The target is a bacterial galactosyldiacylglycerol synthase, possibly just one domain of it, and the binder is a 120-residue nanobody (VHH).

Target sequence: MITLKNKDTSETIGEITEAQLQFLRDQLEEESLEDNNYWLNRAMLEVLREQGADAELLKLLESAMASKDDIEIEW

Starting nanobody: EVQLVESGGGLVQAGGSLRLSCAASGFTSIPTYTYWYRQAPGKEREWVAAISRRGRLYYADSVKGRFTISRDNSKNTVYLQMNSLKPEDTAVYYCNVVDRDSSGRMRQYWGQGTQVTVSS

Here is the predicted structure of the unmutated complex.
């Protein structure tokens, strides 16, 4: 299991599997190849849903974003 | 000063094509993401397409196969080629750029929008 944190607050978002992390890597782009973070907005959540992200991953990310327009996650 | 200027909107018949441009100034490098959004009267703004710094392309299902996002780095301009236009594509189209500011925080920038009207 991999622990996701909010990069701006350091609060723990939750834990994901390596397969779920690989799905994020397949769909999203880090700013540098050595970075372990992604910035997400509502459009990117929609992209993940359309590309077949599992329900647990989406629920975790949607809950972490809550009422905000974006979040930066890190591991 | 970051500025985004959309252009290329107008009136077109259904089945026609338009090419929108988003000219960006005030950025020192290719932005992390550039998005096109649209908002029709009385509706929520919806995402249309995106291009990442390294050139990954993303499309909403409603426009796949009809719209193409592209970028010309020499002009700091992102384009949206819209083909096979339908009346339901009528909206104000907005460019949205996402990039890190000098403090390292991710910031969003928006243009003023360009009107696209598709007549039946």
């Amino acid at each position: 299991m991999i622990t996701l944190k909010n990069k701006d607050t350091s609060e723990t978002i939750g834990e994901i599997t390596e397969a779920q992390l690989q799905f994020l890597r397949d769909q999203l782009e880090e700013e540098s190849l050595e970075d372990n973070n992604y910035w997400l907005n509502r459009a990117m959540l929609e992209v993940l849903r359309e590309q077949g992200a599992d329900a647990e991953l989406l629920k975790l990310l949607e809950s972490a974003m809550a009422s905000k327009d974006d979040i930066e996650i890190e591991w | 000063e970051v500025q985004l200027v959309e252009s290329g909107g107008g009136l077109v018949q259904a089945g026609g094509s338009l090419r929108l441009s988003c000219a960006a100034s005030g950025f020192t490098s290719i932005p992390t993401y550039t998005y096109w959004y649209r908002q029709a009267p009385g509706k929520e703004r919806e995402w249309v397409a995106a291009i990442s710094r390294r050139g990954r392309l993303y499309y909403a299902d409603s426009v796949k196969g009809r719209f193409t996002i592209s970028r010309d780095n020499s002009k700091n301009t992102v384009y949206l080629q819209m083909n096979s236009l339908k009346p339901e594509d009528t909206a104000v189209y907005y460019c949205n750029v996402v990039d890190r500011d000098s403090s390292g925080r991710m910031r969003q920038y928006w243009g003023q929008g360009t009107q696209v009207t598709v007549s039946s």

The site is largely acidic. It takes in the target's E29–E31 loop, helical residues including D26, Q27, A43, M44, V47 and E50, and strand residues including W39, N41 and E72. Numbering is sequential along each chain and follows no antibody scheme. All structures and binding effects here come from computation, with nothing measured.

The first variant combines L57T in CDR2 with Q108S in CDR3, and modeled binding appears about unchanged from the start. Position 57 has no steady target contact either way. The shorter S108 gives up packing on the target's W39, and the binder's Y37 loses its hydrogen bond to the target's N41, at no evident net cost. Neither mutation is kept.

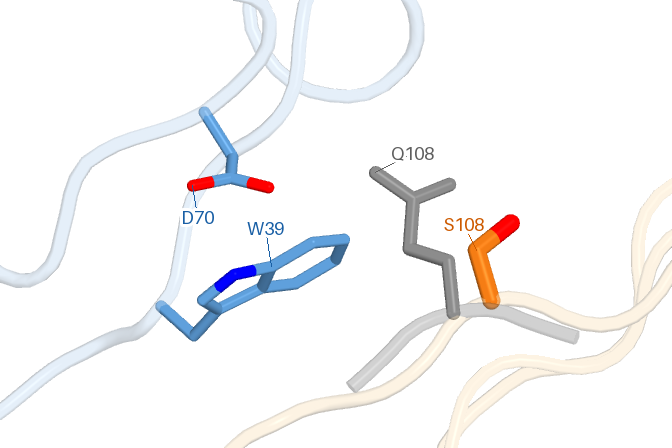
Q108S beside the target's W39 and D70, with the old side chain gray, the new one orange and target residues blue. Dashes in these pictures mark polar contacts in a single prediction; the description keeps to bonds found in a majority of the models.

Y35S and G55Y, placed in the running best, leave predicted binding about where it was. In CDR1, serine abandons Y35's packing on the target's W39, N41, A43 and M44 and its hydrogen bond to N41. Y55 finds no steady partner. New contacts from the binder's Y33 and S52 to the target's E29 may compensate. The starting design stays.

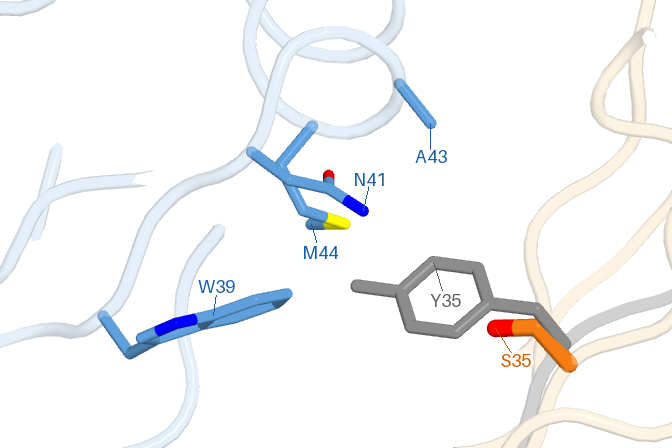
Y35S with the target's W39, N41, A43 and M44.

The binder with R54E and V98A is predicted to outbind the running best, and replaces it. In CDR2, E54 trades a salt bridge with the target's E29 for a like-charge approach, while keeping its packing and backbone hydrogen bond there. In CDR3, A98 still packs on the target's W39. The binder's T32 and Y33 gain contacts with E29, so closer seating of CDR1 may outweigh the repulsion. Neither mutation can be credited separately.

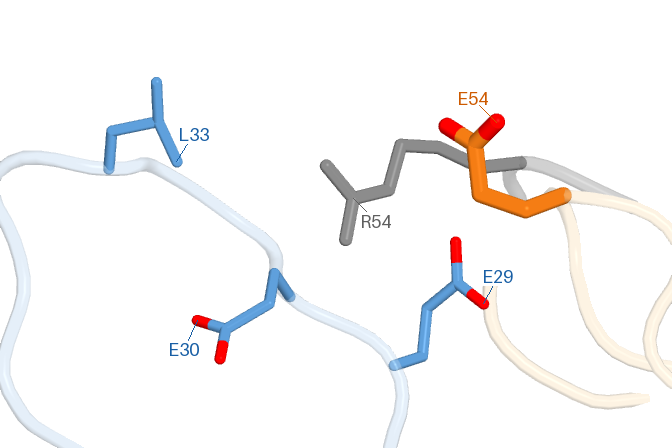
R54E with the target's E29, E30 and L33.

R100Y, in CDR3, is probably a far worse binder by prediction, and is set aside. R100 forms a salt bridge with the target's E72, which neutral tyrosine cannot replace. The variant has no reliable modeled placement, so its new contacts cannot be read.

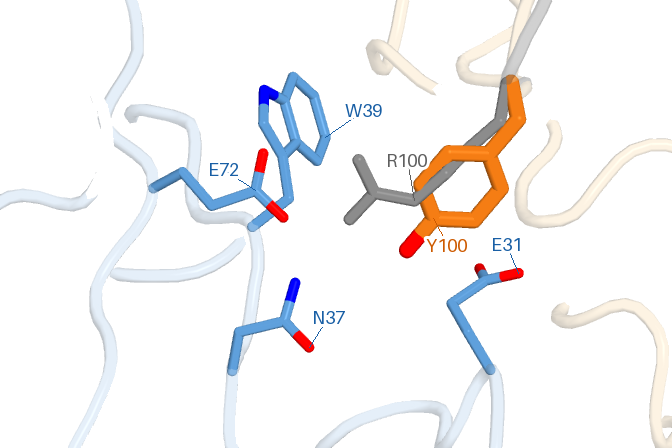
R100Y laid onto the earlier design's pose, with the target's E31, N37, W39 and E72.

The R56G variant is dropped, with weaker binding predicted. In CDR2, R56 reaches the backbone of the target's D26 with a hydrogen bond. Glycine instead bonds to the target's E29 through its own backbone, while the binder's T32 and Y33 lose their contacts with E29. The long arginine may help hold the neighboring loops in place.

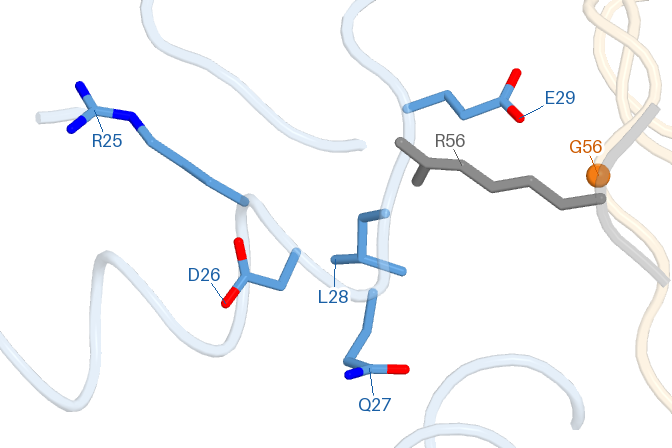
R56G with the target's R25, D26, Q27, L28 and E29.

Modeled next is S52D in CDR2, which appears to impair binding and is not kept. S52 packs on the target's E29 and hydrogen-bonds to it. Aspartate replaces those contacts with a nearby negative charge, and the binder's E54 loses its backbone bond to E29. Exchanging a hydrogen-bond donor for a repelling carboxylate is the likely cost.

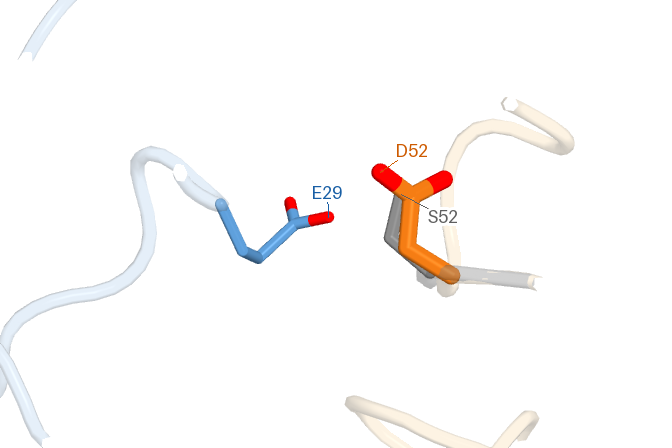
S52D with the target's E29.

R56S and Q108L, placed in the running best, shift predicted binding sharply for the worse and are discarded. L108 still packs on the target's W39, but S56 loses the bond to the backbone of the target's D26 and only grazes E29. The binder's T32 and Y33 again let go of E29. The resemblance to R56G points to the missing arginine, though L108 may add to the damage.

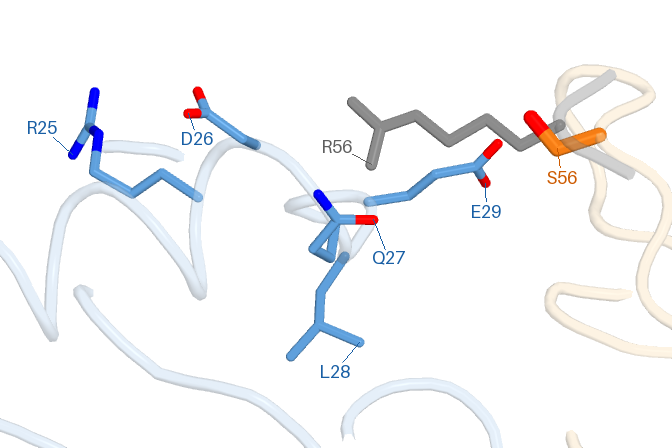
R56S with the target's R25, D26, Q27, L28 and E29.

The binder with E54Q and M106I is expected to underperform the running best, which stays. Q54 removes the like charge beside the target's E29 and keeps the other contacts there, while I106 in CDR3 packs on the target's W39 as methionine does. However, the binder's Y33 stops packing on both residues. Relieving the apparent clash is not enough in this pairing.

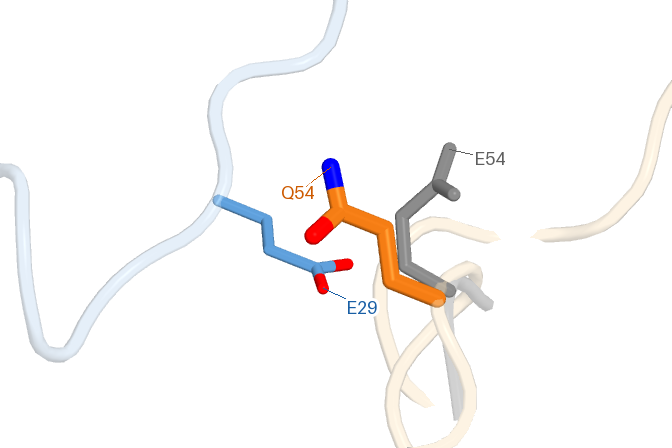
E54Q with the target's E29.

Y33H with Y58W is probably a much poorer binder in the model, and is not adopted. In CDR1, Y33 hydrogen-bonds to the backbone of the target's E29 and packs on E29, W39 and M44, whereas histidine holds none of these steadily. In CDR2, W58 retains contact with the target's V47 and the Q27 backbone but leaves M44. Both mutations remove packing, so either could be responsible.

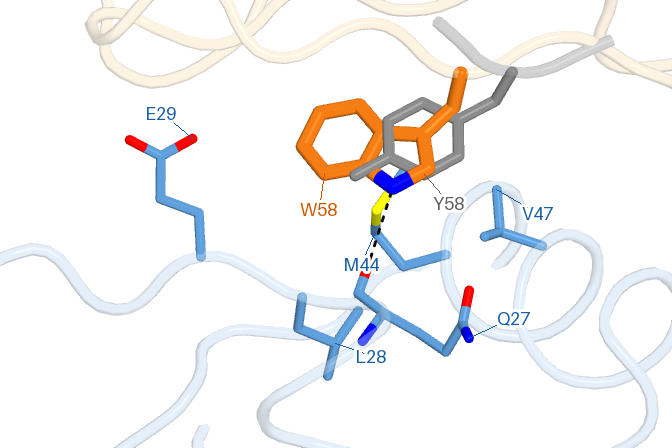
Y58W with the target's Q27, L28, E29, M44 and V47.

The Y35E and R53K variant is predicted to bind worse and is dropped. E35 keeps the hydrogen bond to the target's N41 but loses packing on A43 and M44. In CDR2, K53 packs on the target's E29, which arginine only brushes. A carboxylate plausibly suits the nonpolar patch badly, although its effect is not isolated.

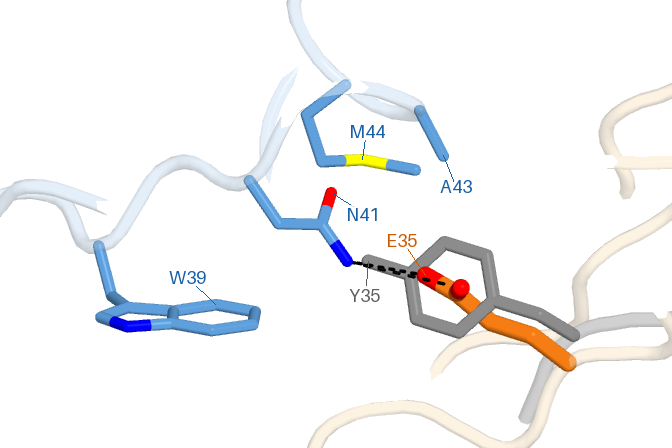
Y35E with the target's W39, N41, A43 and M44.

Here Y33H is modeled with Y59K, and the pair appears to impair binding severely, so neither is kept. H33 retains only its packing on the target's M44. Position 59 in CDR2 remains at the fringe of the target's E50, while the binder's framework D61 loses contact with E50. This second loss involving H33 suggests that the smaller ring cannot span the surface tyrosine covers.

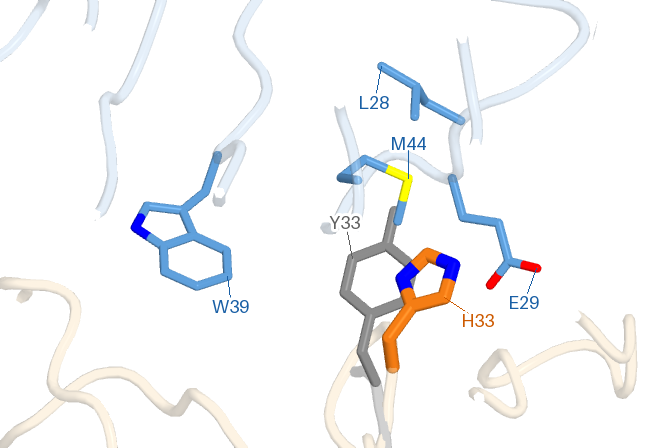
Y33H with the target's L28, E29, W39 and M44.

E54I and A98L, placed in the running best, shift predicted binding far downward and are rejected. E54 sits against the target's E29, and A98 against W39. Isoleucine may suit the charged loop poorly, or leucine may crowd the tryptophan, but the modeled complex is too uncertain to tell.

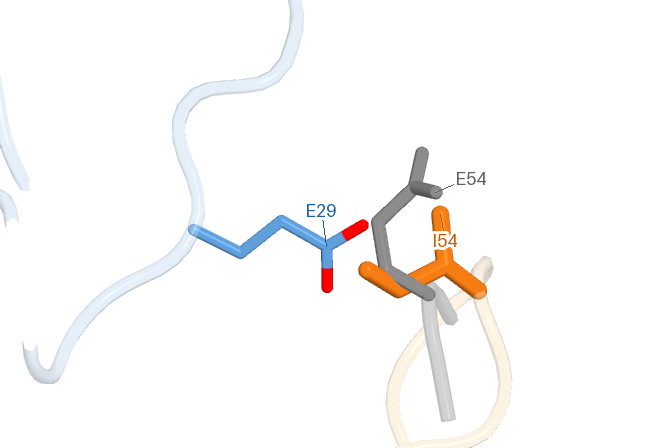
E54I with the target's E29.

The binder with R100N is predicted to fall far short of the running best, and is left behind. Asparagine hydrogen-bonds to the backbone of the target's E31 but gives up the salt bridge with E72. Together with R100Y, this suggests that the position needs arginine's charge and reach.

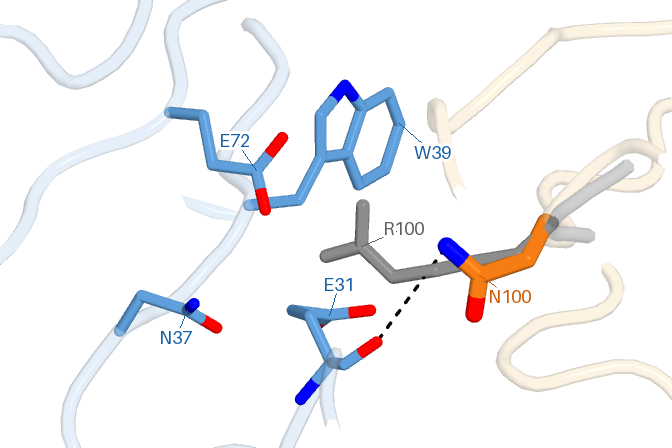
R100N with the target's E31, N37, W39 and E72.

Y35M with Y59A is probably a better binder by prediction, and becomes the running best. M35 forgoes the hydrogen bond to the target's N41 but keeps packing on A43 and M44, which suit a flexible nonpolar side chain. A59 remains marginal to the target's E50. Elsewhere, the binder's R56 gains a salt bridge with the target's E29, and Y58 adds a hydrogen bond to Q27 and packing on Q51. These adjustments may explain the gain, which belongs to the pair.

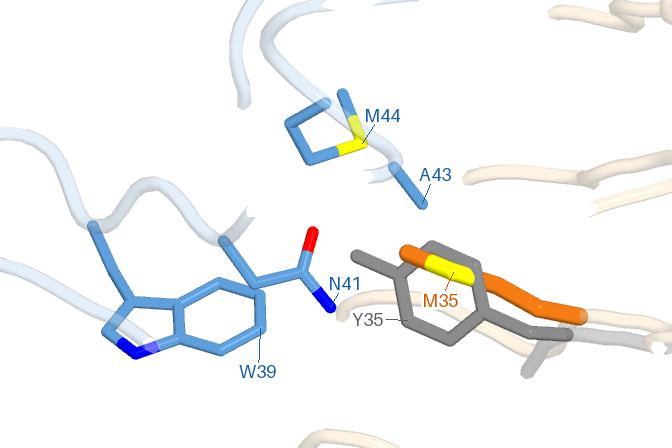
Y35M with the target's W39, N41, A43 and M44.

The Y58L variant is dropped, with far weaker binding predicted. Y58 hydrogen-bonds to the target's Q27 and packs on V47 and Q51, while leucine packs only on M44. The binder's R56 also loses its salt bridge with the target's E29. Nonpolar bulk alone seems a poor substitute for a ring tipped with a hydroxyl.

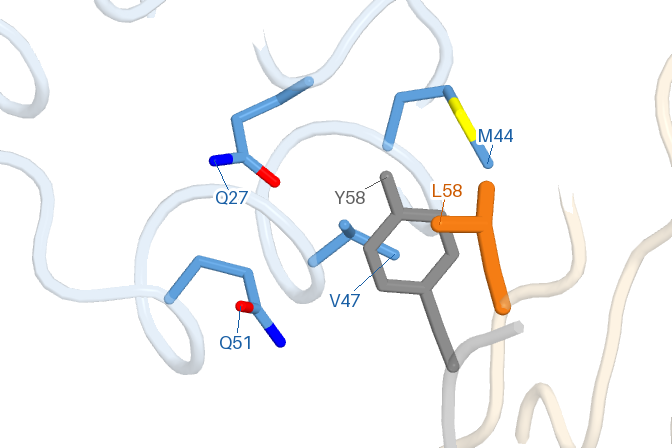
Y58L with the target's Q27, M44, V47 and Q51.

S52T appears to enhance modeled binding and is carried forward as the running best. Threonine preserves serine's hydrogen bond and packing with the target's E29, while the binder's Y58 loses its bond to the Q27 backbone. The contacts do not explain the gain, though the added methyl might fill space or steady the hydroxyl.

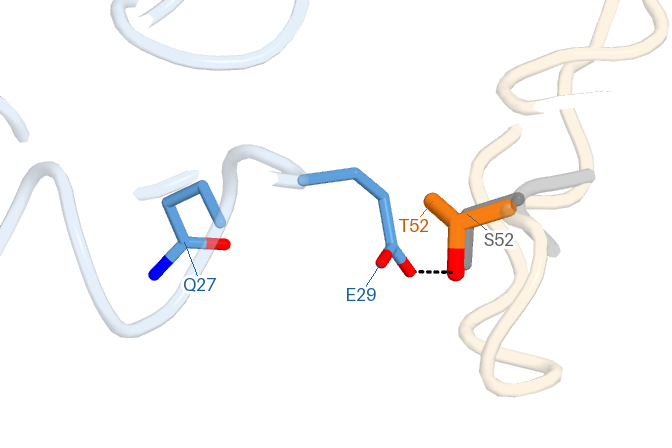
S52T with the target's Q27 and E29.

Y33N and T52D, placed in the running best, shift predicted binding steeply downward and are not retained. They remove the aromatic ring spanning the target's E29, W39 and M44, along with the hydroxyl that bonds to E29. No dependable binding arrangement emerges, but the result agrees with the earlier losses at both positions.

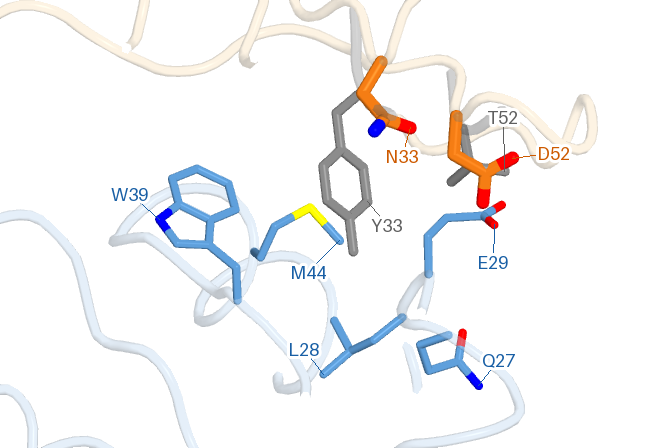
Y33N and T52D laid onto the earlier design's pose, with the target's Q27, L28, E29, W39 and M44.

The binder with Y58N is expected to underperform the running best by a wide margin, and is discarded. Asparagine still packs on the target's V47 but loses the hydrogen bond to Q27 and the packing on Q51. With tryptophan and leucine also faring badly, tyrosine's particular shape and hydroxyl placement seem to matter.

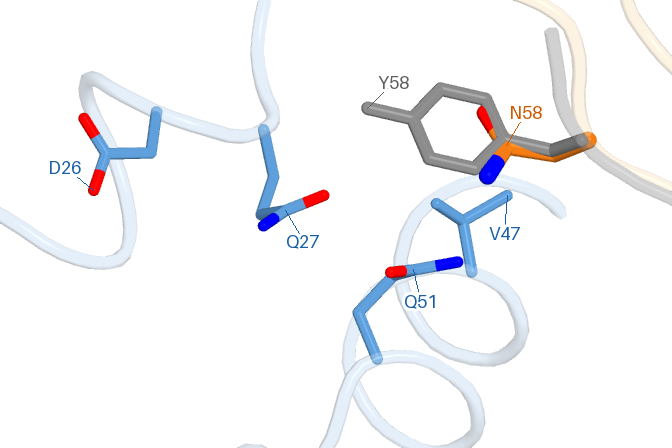
Y58N with the target's D26, Q27, V47 and Q51.

M35N with R100Y is probably a far worse binder in the model, and is not kept. The nanobody adopts a different pose. N35 hydrogen-bonds to the target's N41 instead of packing on A43 and M44. Y100 lies along the target's L28–E30 and bonds to the L28 backbone, replacing the salt bridges to E31 and E72. Losing those charge pairs may be what lets the binder shift.

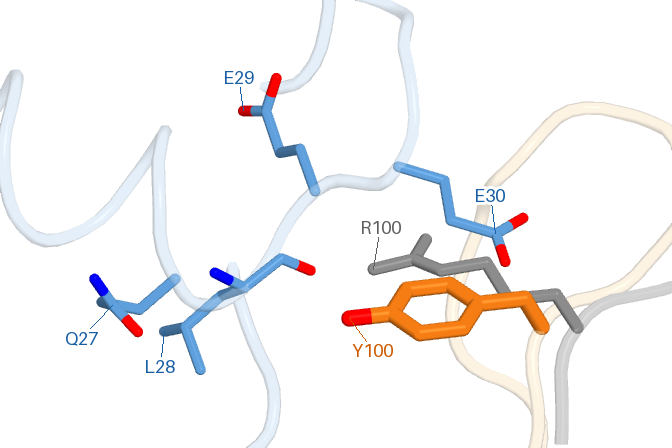
R100Y with the target's Q27, L28, E29 and E30, with the old binder laid onto the new pose.

The best design overall carries Y35M, S52T, R54E, Y59A and V98A. It is predicted to bind far better than the start, with a confidently modeled interface.

Final nanobody: EVQLVESGGGLVQAGGSLRLSCAASGFTSIPTYTMWYRQAPGKEREWVAAITREGRLYAADSVKGRFTISRDNSKNTVYLQMNSLKPEDTAVYYCNVADRDSSGRMRQYWGQGTQVTVSS

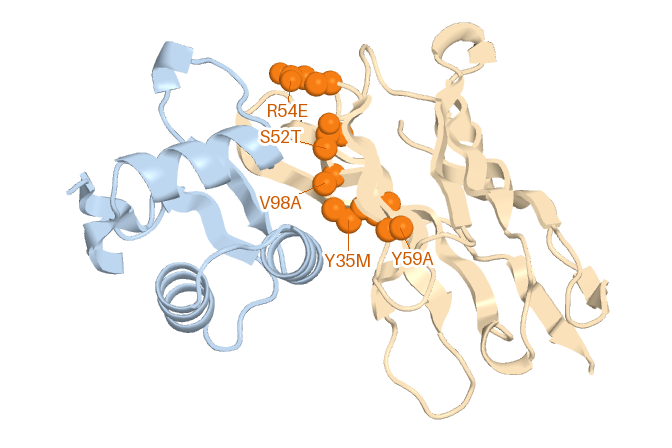
The final complex, with the target pale blue, the binder pale orange and side chains that differ from the start shown as orange spheres.

For this target, the predictions favor long positive side chains at two binder positions. R100 pairs with the target's E31 and E72, and R56 reaches both E29 and the D26–L28 backbone. They also favor two tyrosines: Y33 across the target's E29, W39 and M44, and Y58 between Q27, V47 and Q51. Every variant replacing one of these four residues is predicted to bind worse.

At binder position 52, a small hydroxyl side chain suits the target's E29, with threonine preferred and aspartate best avoided. Position 35 is more tolerant. Methionine against the target's A43 and M44 and alanine at 98 against W39 are both favored, though each only as part of a pair. The binder's framework Y37 and W47 and its CDR3 M106 and Q108 complete the packing around the target's helix and W39.

The predictions argue against shortening or neutralizing R56 and R100, or replacing Y33 and Y58, even with other aromatics. They also caution against designing by charge alone, since the best design carries E54 right beside the target's E29.